# Fitting an antibody Fv to a ferritin-like helical surface

A phenylalanine stands out from a helix of the target, a ferritin-like domain-containing protein from Chloroflexota, with small hydrophobic side chains beside it and charged ones all around. All structures here are computed, and each verdict rests on a prediction, with no affinity ever measured.

Target: MRWNISALKFMYNMERFATQIYLTQRRVFDEEWILKKLNAAAENEQEHVNVLRKRILELQGNRSHIGFLFQTAARLLGTIAGIFGKEFVLKVDVFVENRAIKDYGAFLNRVKFDEDTVNLIDRIIADEVFHKETWKSSLEELTGQEEK

Starting Fv: VH: QVQLQQSDAELVKPGASVKISCKASGYIFSGREMHWVKQKPEQGLEWIGYIIMGDGDTKYNEKFKGKATLTADKSSSTAYMQLNSLTSEDSAVYFCKMGIPAYWGQGTTLTVSS VL: DIVMTQSQKFMSTSLGNRVSVTCKASQNIKDDLAWFQQKPGQSPKTLIYSASDRYSGVPDRFTGSGSGTDFTLTINNVQSEDLAEYFCQQYRKLPFTFGGGTKLEIK

H: and L: mark the binder's heavy and light chains, numbered sequentially, and residues without a prefix belong to the target. That phenylalanine is F130. At the start, the heavy chain covers it and its neighbours A126 and V129, while the light chain meets K132, E133, K136 and E140. Each round alters the template, the best design so far.

## Round 1: H:P101F

H:P101, in CDR-H3, rests against A126 and V129. With phenylalanine there, the Fv is far less likely to bind, by the model. No reliable pose emerges, so there are no new contacts to read. This version of the loop may be unable to take a large ring in place of a compact proline.

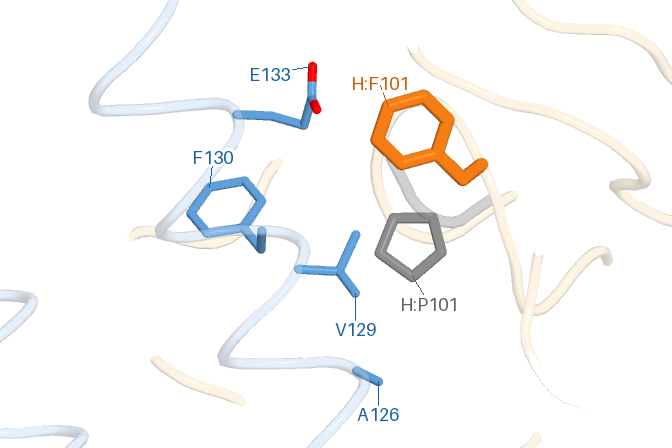
H:P101F overlaid on the earlier pose, with the old side chain gray, the new one orange, and target residues A126, V129, F130 and E133 blue. Dashes in these pictures mark polar contacts in a single prediction; a bond that most other predictions lack is treated as absent in the text.

## Round 2: H:R32M + H:I100V

H:R32, in CDR-H1, makes a salt bridge with D127 and leans on F130, while H:I100, in CDR-H3, lies against E133. The pair is predicted to boost binding greatly and becomes the template.

Methionine gives up the salt bridge but stays on F130, and valine only grazes V129, F130 and E133. The H:Y27 backbone gains a hydrogen bond to R123, and H:P101 leaves A126. A neutral chain may suit the phenyl ring better, and less hydrocarbon may suit E133, but neither swap can be credited alone.

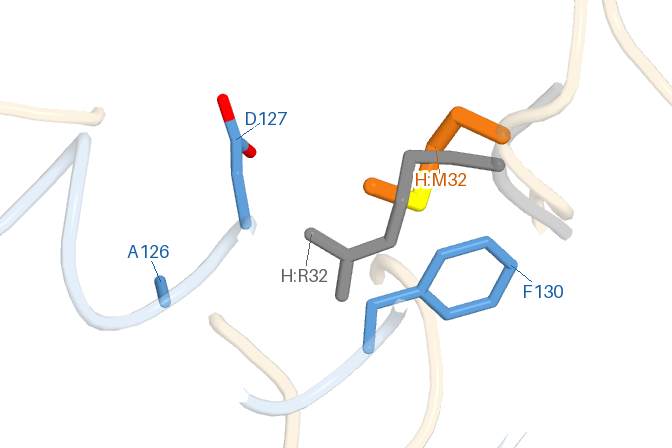
H:R32M beside A126, D127 and F130.

## Round 3: H:Y27R

H:Y27, in CDR-H1, lies on E47 and hydrogen bonds to E43 and, through its backbone, to R123. Arginine scores far below the template. It finds no lasting partner, and the Fv docks differently. Nearby glutamates make a cation look attractive, but it probably replaces the flat ring poorly and may be repelled by R123.

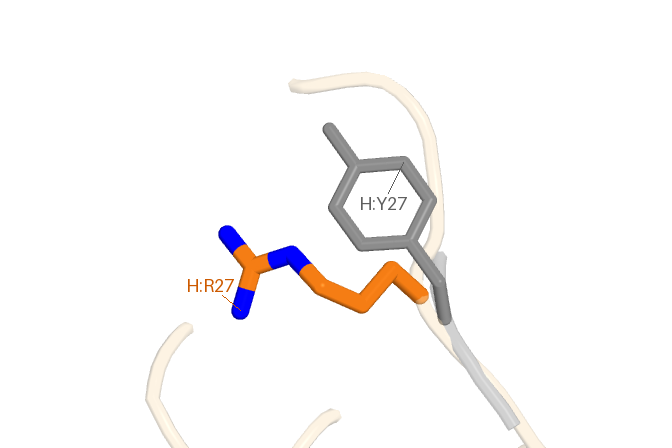
H:Y27R, with the old binder overlaid on the new pose and no target residue near enough to draw.

## Round 4: H:Y27N + H:I28D

This round changes the same tyrosine, with its contacts to E43, E47 and R123, and its neighbour H:I28, which brushes R123. Together the swaps are expected to reduce affinity sharply.

Asparagine hydrogen bonds to E47 and keeps the backbone link to R123, while aspartate engages nothing steadily. H:F29 leaves A40, F130 and H131 and, like H:Y103, now meets R123. That displacement may be the real cost, whichever swap causes it.

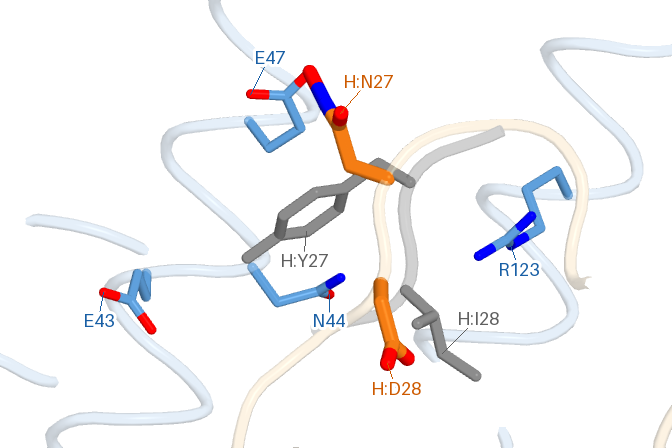
H:Y27N + H:I28D near E43, N44, E47 and R123.

## Round 5: H:Y50N

H:Y50, in CDR-H2, has no stable contact with the target. The variant scores level with the template and is not kept. Asparagine makes no stable contact either, which probably explains the indifference. Elsewhere, H:K74 gains a salt bridge with E43 and H:M32 slips off F130.

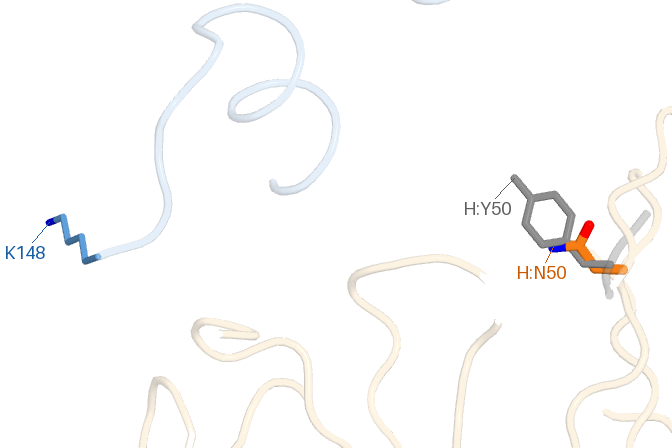
H:Y50N, with the target's K148 in view.

## Round 6: H:V100S

H:V100 sits at the edge of contact with V129, F130 and E133. Serine is expected to enhance affinity, and this design takes over as the template.

The new residue only skims V129 and F130. The gains appear at H:Y27, which now lies against R123 and hydrogen bonds to H48 and D127. A small, unbranched side chain plausibly lets the heavy chain settle more snugly.

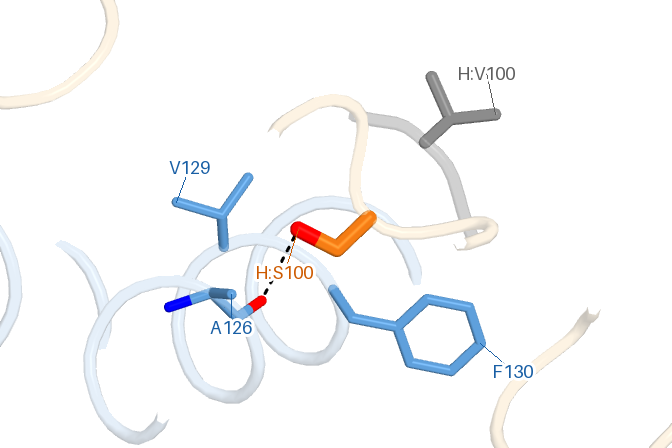
H:V100S next to A126, V129 and F130.

## Round 7: H:G99S + H:P101F

In CDR-H3, H:G99 lightly touches F130 and H:P101 rests on V129. The model makes this combination less likely to bind.

Serine presses on F130, and phenylalanine reaches both V129 and E133. However, H:Y27 loses its bonds to H48 and D127, and H:F29 leaves A40. Added bulk in CDR-H3 seems to come at the expense of CDR-H1.

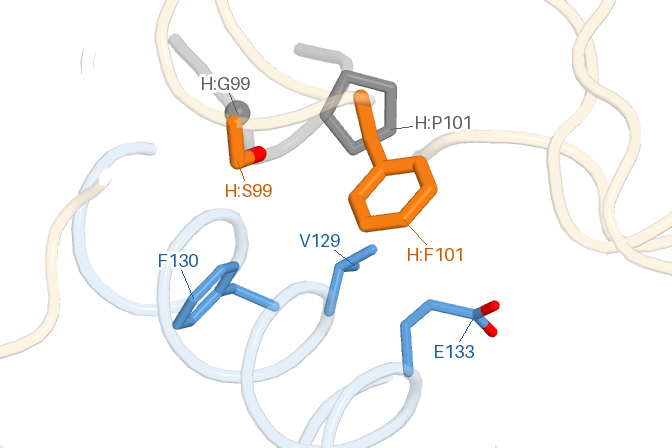
H:G99S + H:P101F facing V129, F130 and E133.

## Round 8: H:G99S

Now the glycine beside F130 changes alone. This swap is expected to hurt, so the template stays. The Fv takes another pose, in which serine has no steady partner. The loop may need glycine's small size or backbone freedom, which could also account for the previous round.

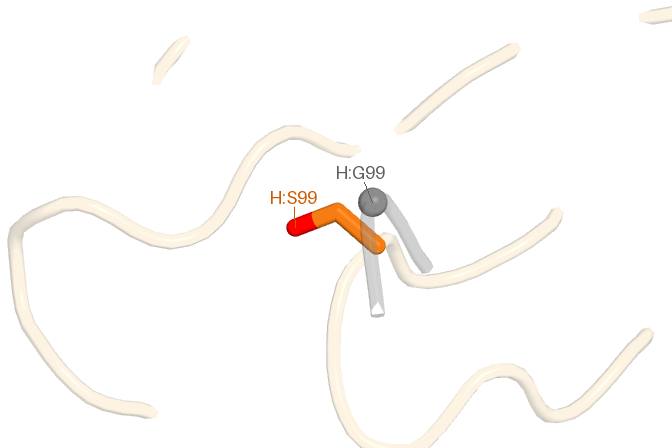
H:G99S, with the old binder superposed on the new pose and no target residue close enough to show.

## Round 9: L:S56M + L:K93R

L:S56, in CDR-L2, sits against I125, and L:K93, in CDR-L3, just reaches E146. Binding is predicted to diminish steeply. Methionine contacts L108 instead, and arginine lies along E146 and forms a salt bridge with it. Both look reasonable, so the contacts do not explain the drop.

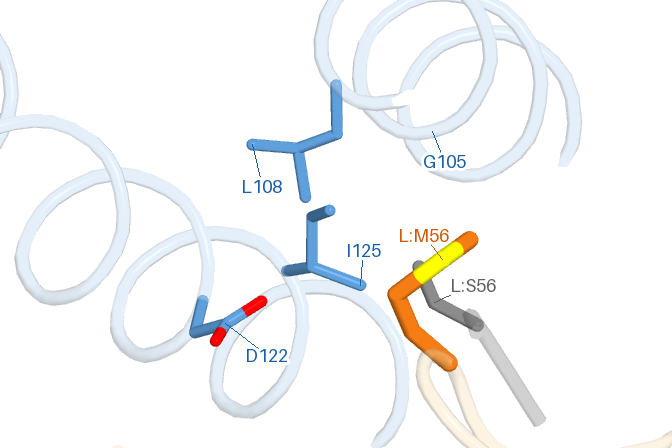
L:S56M among G105, L108, D122 and I125.

## Round 10: H:F29L + L:Y91L

H:F29, in CDR-H1, nestles among A40, N44, F130 and H131, while L:Y91, in CDR-L3, hydrogen bonds to E133. The double leucine variant falls far below the template in score, and the model cannot place it with confidence. Leucine lacks both phenylalanine's broad face and tyrosine's hydroxyl, and either loss could be responsible.

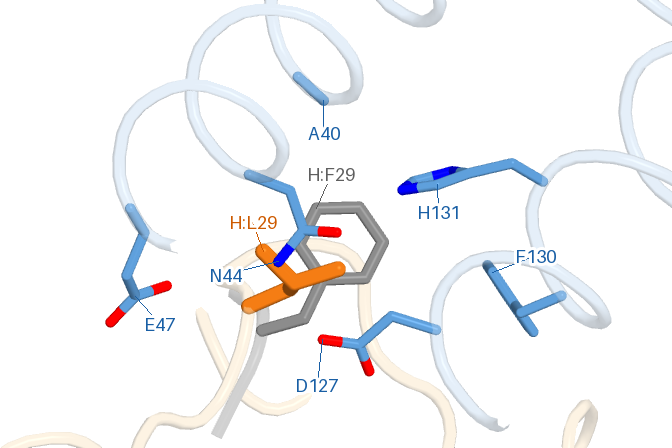
H:F29L overlaid on the earlier pose, near A40, N44, F130 and H131.

## Round 11: H:P101F

The first swap returns on the current template, where the proline contacts V129. Predicted binding is essentially unchanged, and proline is retained.

Phenylalanine has no persistent contact, and L:S56 comes off I125. The contrast with round 1 suggests that tolerance here depends on the surroundings, perhaps the smaller residue at H:100. It also points to H:G99S as the likelier cause in round 7.

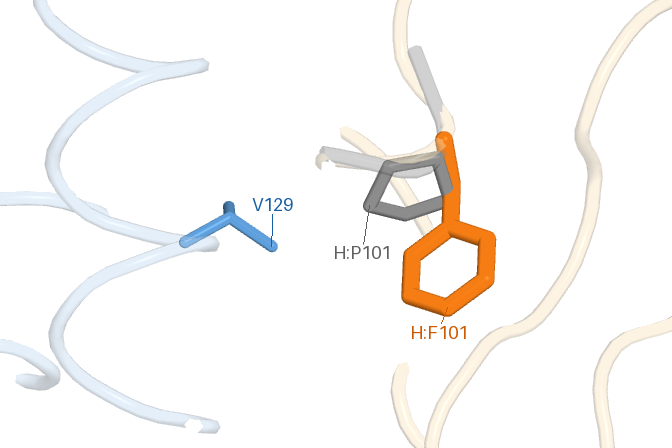
H:P101F beside V129.

## Round 12: H:D55Q

H:D55, in CDR-H2, forms a salt bridge with K36. Glutamine is expected to reduce affinity substantially.

It loses the bridge and only grazes A40 and E43. H:F29 shifts toward E47, H48 and V51, while H:Y27 loses its bond to H48 and its packing against R123. The H:S25 backbone also lets go of R123. The charge pair probably holds the heavy chain in register.

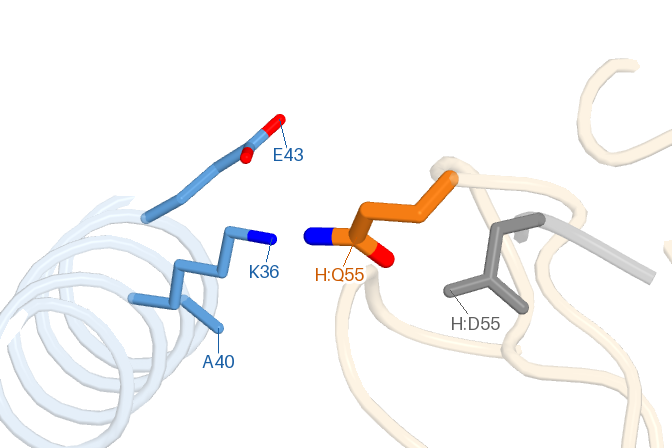
H:D55Q with K36, A40 and E43.

## Round 13: H:S100T

H:S100 makes only glancing contact with V129 and F130. Threonine scores below it and is set aside. The new residue brushes the same pair, plus E133. Like valine and isoleucine, it branches at the beta carbon, which may crowd this spot even when a hydroxyl is present.

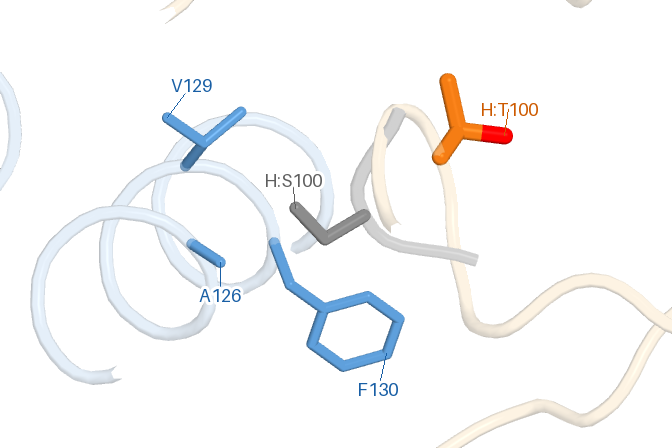
H:S100T near A126, V129 and F130.

## Round 14: L:D53K + L:Y91R

L:D53, in CDR-L2, pairs with K132 but sits close to the like charge of E133, the hydrogen bond partner of L:Y91. By the model, the variant is much less likely to bind, and it has no trustworthy pose. Cations might suit E133, but K132 and K136 flank it and could repel them. The two swaps cannot be separated.

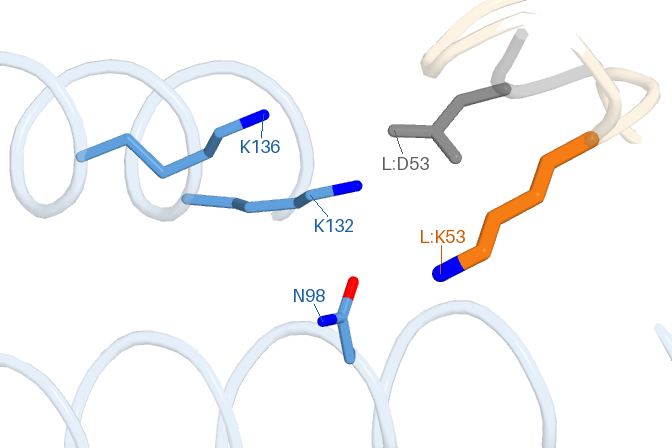
L:D53K in the vicinity of N98, K132 and K136.

## Round 15: H:G26I + H:I28Y

H:G26 and H:I28 flank H:Y27, each lightly touching R123. These swaps are predicted to diminish binding markedly. The Fv adopts a different pose, with neither new side chain holding the target. Extra bulk or the loss of glycine may distort CDR-H1.

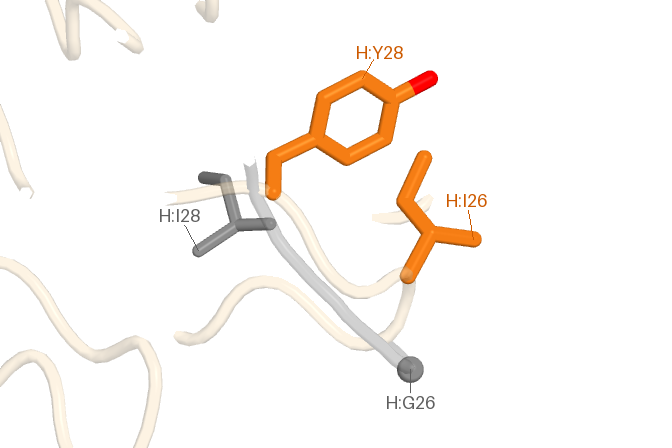
H:G26I + H:I28Y, with the old binder placed on the new pose and no target residue within drawing range.

## What this target wants

The best design comes from round 6 and differs from the start by H:R32M + H:I100S. It scores far above the start, with a confidently predicted interface.

Final Fv: VH: QVQLQQSDAELVKPGASVKISCKASGYIFSGMEMHWVKQKPEQGLEWIGYIIMGDGDTKYNEKFKGKATLTADKSSSTAYMQLNSLTSEDSAVYFCKMGSPAYWGQGTTLTVSS VL: DIVMTQSQKFMSTSLGNRVSVTCKASQNIKDDLAWFQQKPGQSPKTLIYSASDRYSGVPDRFTGSGSGTDFTLTINNVQSEDLAEYFCQQYRKLPFTFGGGTKLEIK

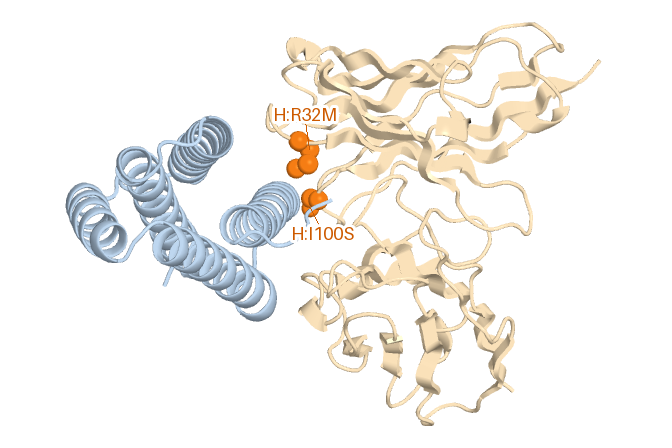
The final complex, with the target pale blue, the binder pale orange and the changed side chains as orange spheres.

The predictions favor nonpolar cover for F130, supplied by H:F29 and H:M32, and a tyrosine at H:27 that lies against E47 and R123 while bonding to H48 and D127. Facing V129 and F130, they favor a compact CDR-H3, with glycine at H:99 and a small, unbranched serine at H:100. Phenylalanine at H:101 is at best neutral.

Around this core, the favored design pairs an acid at H:55 with K36. It also matches L:D53 to K132, L:D31 to K136, L:R92 to E140 and the L:Y91 hydroxyl to E133, though none of these light chain contacts is tested alone.

The predictions argue against crowding CDR-H3, remodelling CDR-H1 around its aromatics, neutralizing H:D55, or adding cations simply because a glutamate is near. An extra contact is a poor guide here, and a swap is better judged by whether H:Y27 and H:F29 stay seated.